# Fitting a nanobody to a Brassica F-box associated protein

How does a binder cover greasy side chains, satisfy exposed backbone and accommodate both positive and negative charges, all on one patch? That is the problem posed by this site on an F-box associated domain-containing protein from Brassica, where a helical stretch lies beside a set of strands. Our binder is a nanobody. All structures and outcomes here are computed predictions, without experimental confirmation.

Target sequence: MFEFSCVIENVRYYYGDKGFLWYDEKLKDWRTINGLGLLVRHCRGGSGKIEMADYSGKLLMIWDKYKQYKHHPEKKIWCALIAFEKRNNDDEVWGKVEWANIVRTVPNSCVLLRSEIQAV

Starting nanobody: QVQLQESGGGLVQAGGSLRLSCAASGRTSSIFNMAWFRQTPGKEREFVAAIRWSDGSTLYADSVKGRLTISRGNAKNTVSLQMNVLKPDDTAVYYCAAVIVGFDEFVNYWGQGTQVTVSS

A model of the two together, with the target as the first chain:
């Protein structure tokens, strides 16, 4: 299982087996981020590796997704920009996918070493 | 299925302007975002601009910020790219993309592209 994290505007964010979480400093615990269920389900079917980066206060996320078609030599690289918003007196964090797209087609053997998206 | 048709490409002098249009047809009720990409021979496809369908928010690549403007067109399910102060480096095939919300995933569709050529 892969685990990925980043810090955006002094909030720690995590992606892994349980989907998206944020660290609540008041509770000293990781809490679920609402609103990203479709994105989590869409990320299935890749290597399980993702890149996460702070992009001007938003999450820039890059992942691979294989074709389920046998003998397909290539996979798709997806990118998404996610905005986070605290709600209910800072008791909840909601995510909103602002856009998502395939940004590259690469050979299946290609490994994500770092973010490869063009300047956004 | 969604079909995308670009129009408005052509030959223009440096410093000139063009307006590209892309019309989506088919199963368009769940469009999530639309975008423009461009590609020159021998190079990978490059993100240009995107617009989120629900609220019209936009995102631009740094290389085009201030010169190119994405907006929803006058016709239903249409996006436009206003291209101003064109440079020879803007010469490329411009592809329209649409992402729709499927059952458990995002689905990405591409147009066939329209050539933009900027002469000195």
């Amino acid at each position: 299982m892969f685990e990925f994290s980043c810090v955006i505007e002094n909030v720690r964010y995590y992606y892994g087996d349980k989907g998206f979480l944020w660290y609540d400093e008041k509770l000293k615990d990781w809490r679920t981020i609402n609103g990203l269920g479709l994105l989590v389900r869409h990320c299935r079917g890749g290597s399980g590796k993702i890149e996460m980066a702070d992009y001007s206060g938003k999450l820039l996320m890059i992942w691979d997704k294989y074709k389920q078609y046998k003998h397909h030599p290539e996979k798709k690289i997806w990118c998404a920009l996610i905005a986070f918003e605290k709600r209910n007196n800072d008791d909840e964090v909601w995510g909103k996918v602002e856009w998502a797209n395939i940004v590259r087609t690469v050979p299946n053997s290609c490994v994500l070493l770092r973010s490869e998206i063009q300047a956004v | 299925q969604v079909q995308l048709q670009e129009s408005g490409g052509g030959l223009v002098q440096a410093g000139g302007s063009l307006r590209l249009s892309c019309a989506a047809s088919g199963r368009t009720s769940s469009i999530f975002n639309m975008a423009w990409f461009r590609q020159t021979p021998g190079k990978e496809r490059e993100f240009v601009a995107a617009i989120r369908w629900s609220d019209g928010s936009t995102l631009y690549a740094d290389s085009v910020k201030g010169r190119l403007t994405i907006s929803r067109g006058n016709a239903k399910n249409t996006v436009s790219l206003q291209m101003n102060v064109l440079k020879p480096d803007d010469t490329a095939v411009y592809y329209c993309a649409a992402v729709i919300v499927g059952f458990d995933e995002f689905v990405n569709y591409w147009g066939q592209g329209t050539q933009v050529t900027v002469s000195s």

Numbering runs sequentially along each chain and follows no antibody scheme. At the outset, the binder's CDR3 loop reaches the target's helical L38, L39, R41 and H42, while CDR1 and CDR2 lie against the target strand around K96 to A100. Each variant is built from, and compared with, the current lead, which is initially the starting nanobody.

## CDR2 and CDR3, from strand to helix

What does A50T+D104Y do, with one edit in CDR2 and one in CDR3?

Result: The pair is predicted to be severely damaging. Binder A50 originally rests against target W99, and binder D104 forms a salt bridge with target R41. Threonine may crowd the first spot and tyrosine gives up the charge at the second, but the variant has no reliable pose, and neither edit can be singled out.

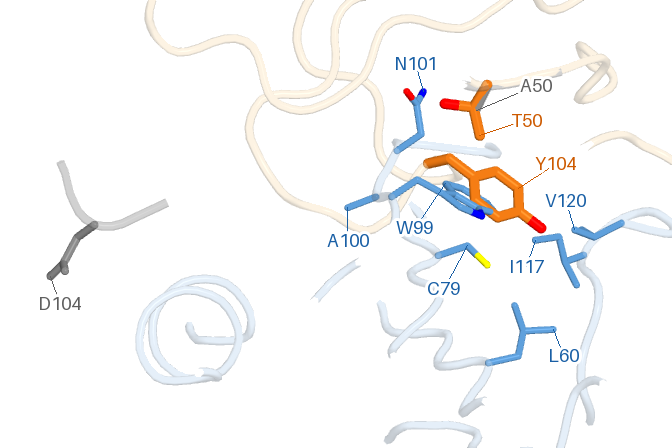
A50T+D104Y laid onto the earlier pose near target W99, A100 and N101, with old side chains gray, new ones orange and target residues blue. Each close-up shows one of several predicted models, with close polar atoms joined by dashes; some don't hold up in repeat predictions, and the text doesn't count them.

How does V99T+F106W fare in CDR3?

Result: This variant is predicted to be advantageous and becomes the current lead. Binder V99 simply leans on target N101, whereas threonine, similar in shape but polar, hydrogen bonds to the backbone of target A100. Binder W106 keeps phenylalanine's contacts with target L38, L39, H42, W78 and A100, including the backbone hydrogen bond to H42, and also reaches W63 and V97. The larger ring plausibly fills this hydrophobic pocket better, though the credit belongs to the pair.

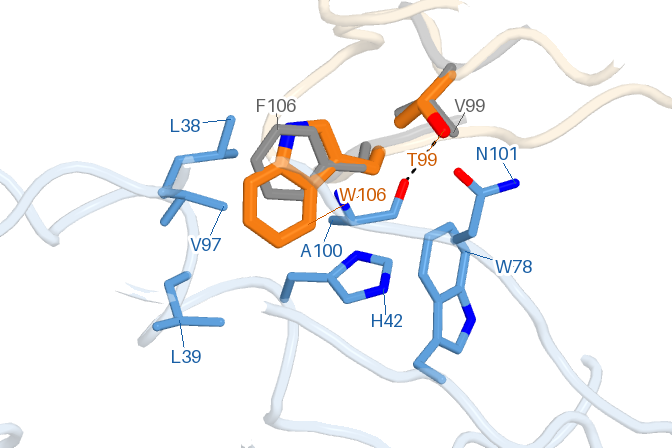
V99T+F106W with target L38, L39, H42, W78, V97, A100 and N101.

## CDR2 beside the strand's charges

Does S57D suit CDR2?

Result: It is predicted to be damaging. Serine only brushes target K96, while aspartate puts a negative charge near target E98. Repulsion is a likely cause, and binder R52 also loses its hydrogen bond to the backbone of target V97.

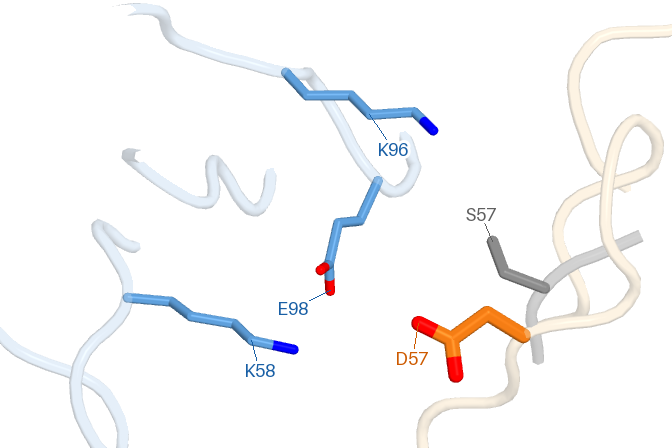
S57D with target K58, K96 and E98.

What about R52N, in the same loop?

Result: The prediction is advantageous, so R52N joins the current lead. Arginine lies against target K96 and E98 and bonds to the V97 backbone, but it holds its positive charge close to that of K96. Asparagine bonds to the backbone of target E98 instead. Removing the repulsion while keeping a hold on the strand probably helps.

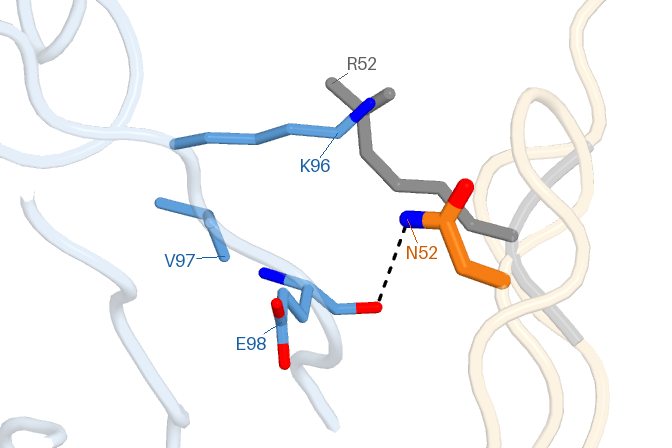
R52N with target K96, V97 and E98.

And if that position shrinks further, with N52S?

Result: Here the edit is predicted to be strongly damaging. Serine bonds to the target E98 backbone just as asparagine does, so the local contacts do not explain the drop, although binder N108 loses a hydrogen bond to target N101 elsewhere. Being neutral and polar is apparently not enough at position 52.

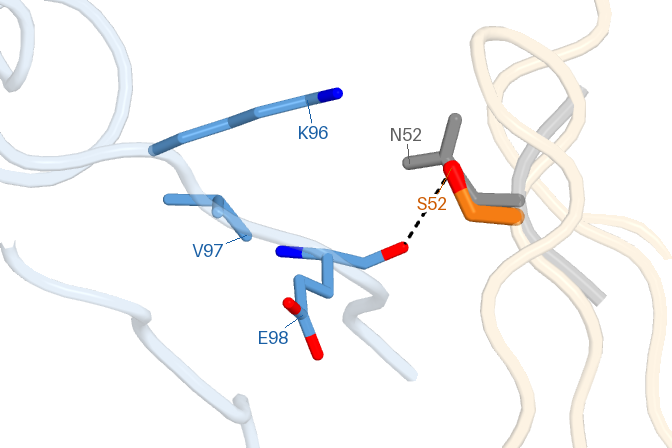
N52S with target K96, V97 and E98.

## CDR1 and the base of CDR3

How does CDR1 respond to F32I?

Result: F32I is predicted to be damaging. Phenylalanine covers target V97 and W99, while isoleucine only grazes V97 and E98. Farther away, binder T99 loses a hydrogen bond to target N101, and binder E105 leaves target H42. Isoleucine's branching close to the backbone may fit this loop poorly.

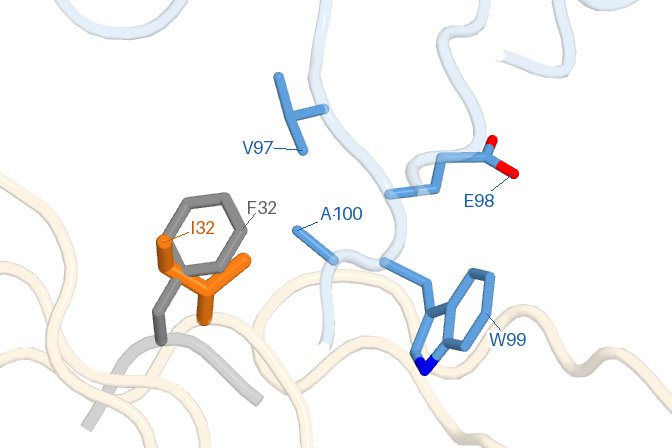
F32I with target V97, E98, W99 and A100.

What happens with A97T, where CDR3 begins?

Result: The edit is predicted to be tolerated, with essentially no change, and is not carried forward. Alanine hardly reaches target N101. Threonine hydrogen bonds to it, but binder T99 loses its own bond to that residue, so this looks like an even trade.

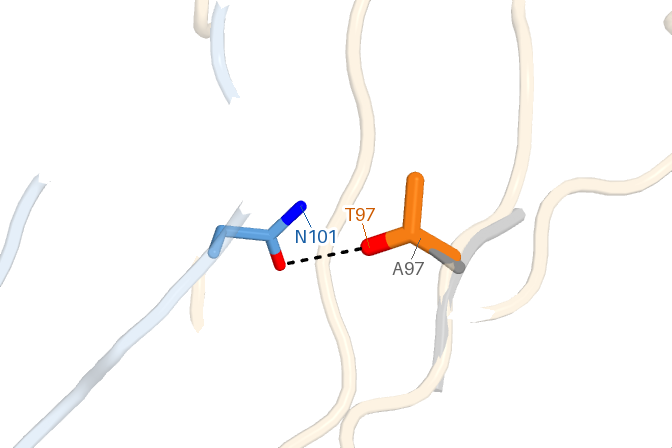
A97T with target N101.

At the other end of CDR3, what does N108F do?

Result: A damaging effect is predicted. Both side chains lie against target W78, N101 and I102, but only asparagine hydrogen bonds to N101 and the I102 backbone. The bond from binder T99 to target N101 goes too. A ring offers these polar groups no comparable partner, which probably accounts for the loss.

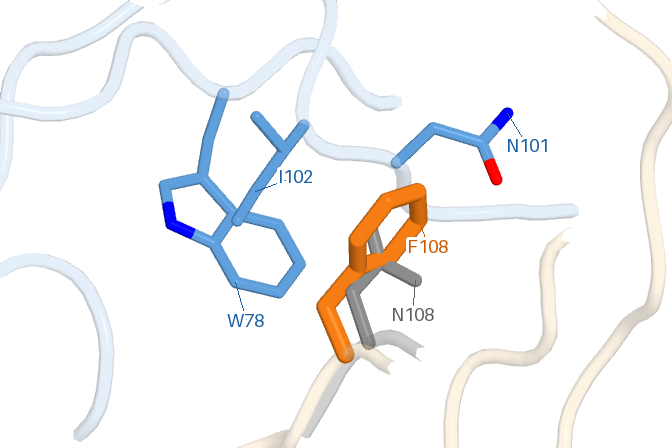
N108F with target W78, N101 and I102.

## Across the three loops

How does N33R+N52G, spanning CDR1 and CDR2, turn out?

Result: Together they are predicted to be severely damaging. In the current lead, binder N33 sits against target W99 and bonds to the A100 backbone, while binder N52 bonds to the target E98 backbone. Both strand anchors are replaced at once, and no dependable pose emerges to show which matters more.

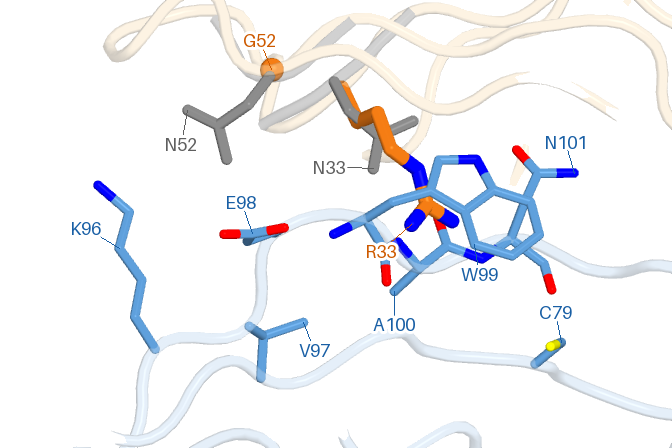
N33R+N52G laid onto the earlier pose, along target K96 to N101.

What is the effect of D104S in CDR3?

Result: It is predicted to be damaging. Aspartate rests against target R41 and forms a salt bridge with it, whereas serine makes only glancing contact with R41 and L38. The helix's exposed positive charge seems to want an acidic partner.

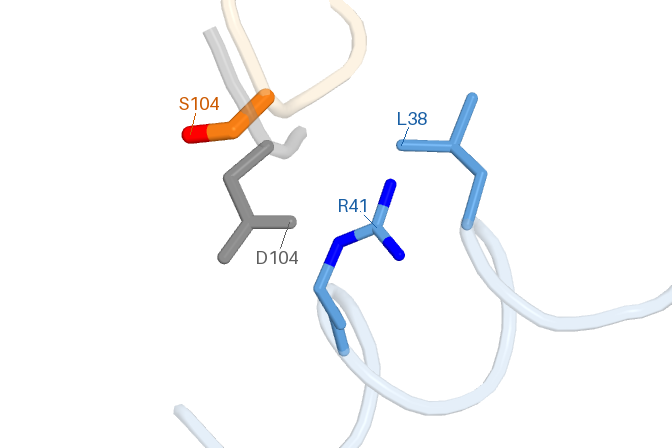
D104S with target L38 and R41.

Back in CDR2, how does S57Y compare?

Result: This edit is predicted to be damaging. Serine has no consistent target contact in the current lead, while tyrosine reaches target K58, L81 and E98. However, binder D55 now lies near the like charge of target E98, which may offset the added packing. More contact does not guarantee a better prediction.

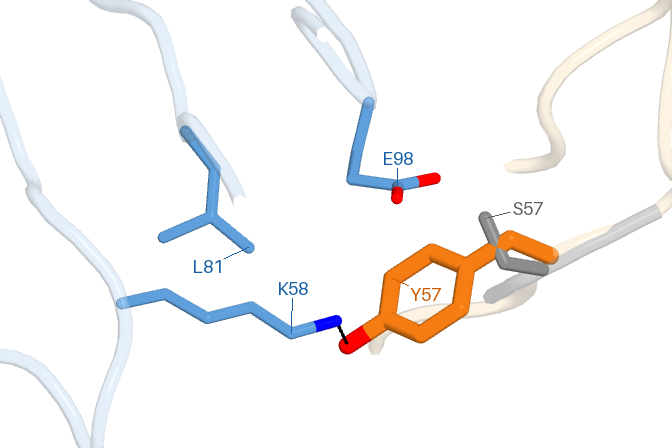
S57Y with target K58, L81 and E98.

What does F32L do in CDR1?

Result: Leucine is predicted to be tolerated, making no real difference, and the current lead keeps F32. The ring's packing on target V97 and W99 gives way to light touches on V97 and A100. Isoleucine loses that packing too yet fares worse, which suggests that side-chain shape matters more here than aromatic contact.

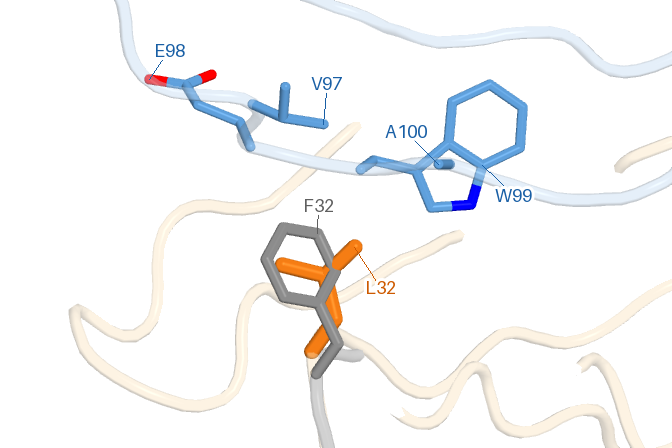
F32L with target V97, E98, W99 and A100.

## CDR2 and its neighbours along the strands

How does D55G affect CDR2?

Result: The change is predicted to be damaging. Aspartate forms a salt bridge with target K96, and glycine makes no lasting contact. Binder E105 also slips off target H42. The missing charge pair is the simplest explanation, though glycine may loosen the loop as well.

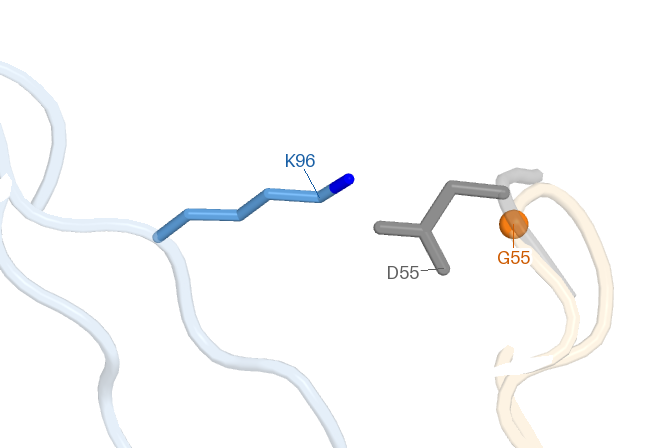
D55G with target K96.

What if the edits are D55G+L59E, both in CDR2?

Result: The combination is predicted to be heavily damaging. The salt bridge to target K96 is again absent, and binder position 59 gives up leucine's packing on target Y55, L81 and W99. Glutamate finds no steady partner, and the pose shifts. Since D55G alone costs less, L59E probably adds harm, perhaps by bringing a charge to a largely hydrophobic patch near target E98.

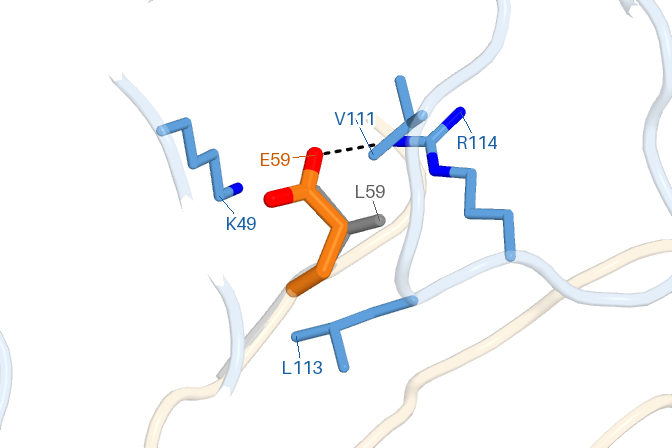
L59E, with the old binder laid onto the new pose, near target K49, V111, L113 and R114.

What comes of N33G in neighbouring CDR1?

Result: On its own, this edit is predicted to be severely damaging. Glycine has no side chain to reproduce asparagine's packing on target W99 or its bond to the A100 backbone, and the pose becomes uncertain. That points to binder N33 as a central anchor.

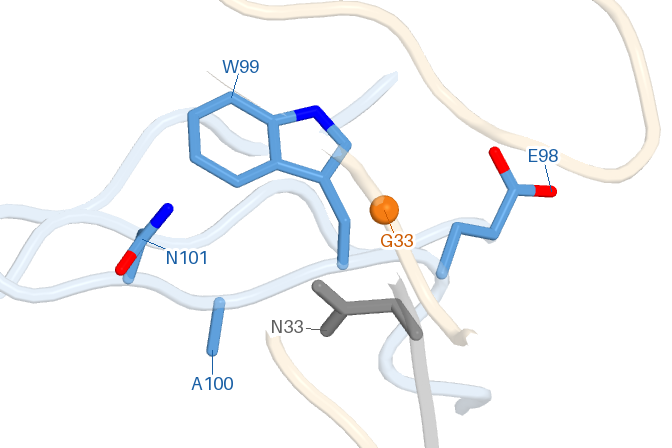
N33G with target E98, W99, A100 and N101.

Is N52F a match for this part of CDR2?

Result: The predicted effect is severely damaging. Phenylalanine's side chain cannot make asparagine's hydrogen bond to the target E98 backbone, and its bulk may be hard to house beside the strand. With no trustworthy pose, both explanations remain tentative.

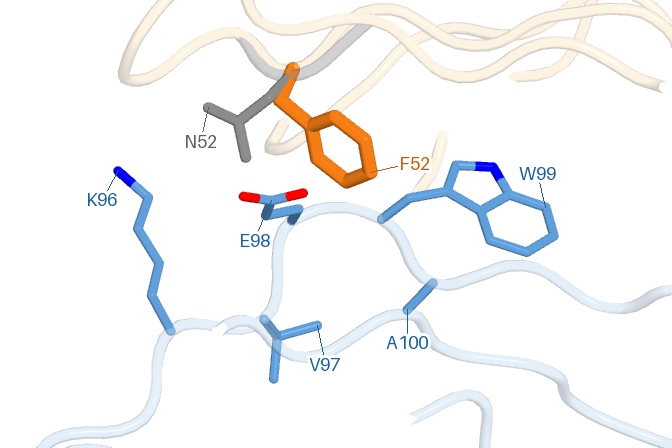
N52F laid onto the earlier pose, along target K96 to A100.

How does L59I+N108L, pairing CDR2 with CDR3, perform?

Result: This variant is predicted to be strongly damaging. At binder position 59, isoleucine keeps target Y55 and W99 but loses L81. At 108, leucine retains only packing on target I102, giving up W78, N101 and both hydrogen bonds. That echoes the bonds lost with N108F, but the two edits' shares cannot be separated.

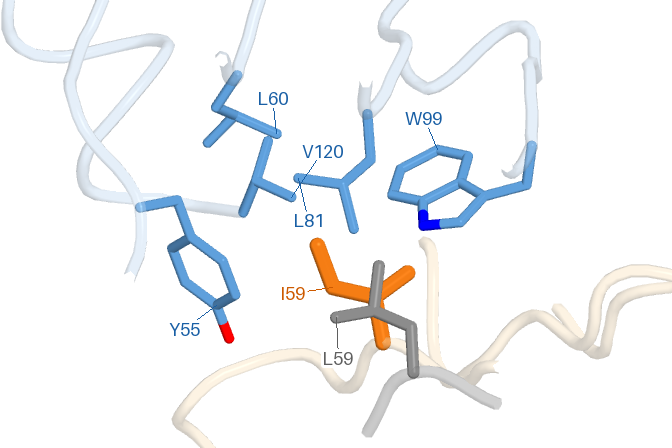
L59I with target Y55, L60, L81, W99 and V120.

What does L59N do in CDR2?

Result: It is predicted to be advantageous, and the variant becomes the current lead. Asparagine gives up leucine's contact with target Y55, stays against L81 and W99, and adds a hydrogen bond to E98. Binder N52 gains a bond to the target V97 backbone, and binder D62 gains one to target Y55. A neutral amide of about leucine's size seems to suit this boundary between hydrophobic and charged surface.

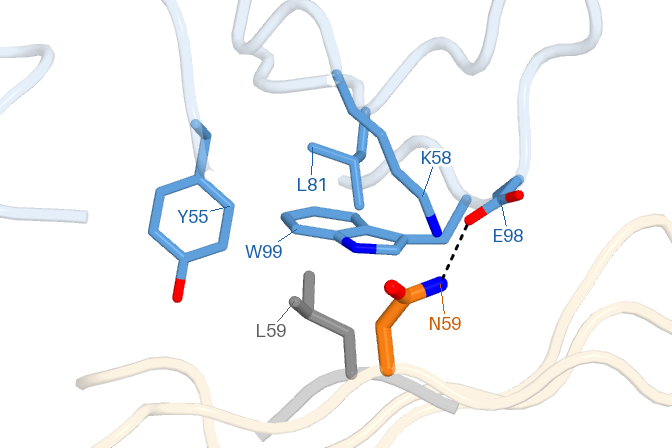
L59N with target Y55, K58, L81, E98 and W99.

## What this target wants

The best design overall carries R52N+L59N+V99T+F106W. It has a confidently modelled interface and is predicted to be far better than the starting nanobody.

Final nanobody: QVQLQESGGGLVQAGGSLRLSCAASGRTSSIFNMAWFRQTPGKEREFVAAINWSDGSTNYADSVKGRLTISRGNAKNTVSLQMNVLKPDDTAVYYCAATIVGFDEWVNYWGQGTQVTVSS

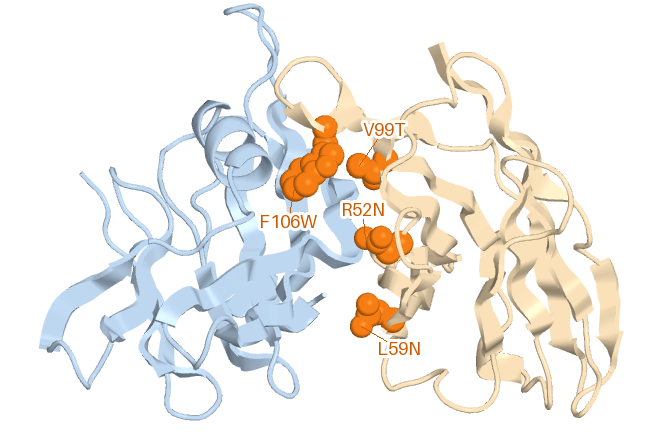
The whole final complex, with the target pale blue, the binder pale orange and side chains that differ from the start as orange spheres.

Along the target strand from V97 to I102, the predictions favor compact, neutral side chains that can hydrogen bond. Binder N33, N52 and N108 all hold target backbone, while binder N59 bonds to target E98 and still packs on L81 and W99. Binder T99 adds bonds to target A100 and N101.

Between helix and strands, the favored design places a large aromatic, binder W106, among target L38, L39, H42, W63 and W78, although its benefit is seen only together with T99. At the edges, the predictions favor acids facing the target's positive charges: binder D55 for target K96, and binder D104 for target R41. Binder position 32 accepts phenylalanine or leucine, and 97 accepts alanine or threonine.

The predictions argue against glycine at binder position 33, serine or phenylalanine at 52, isoleucine at 32, and hydrophobic replacements at 108. They also favor leaving binder S57 small and neutral, preserving both acidic anchors, and keeping like charges away from target K96 and E98.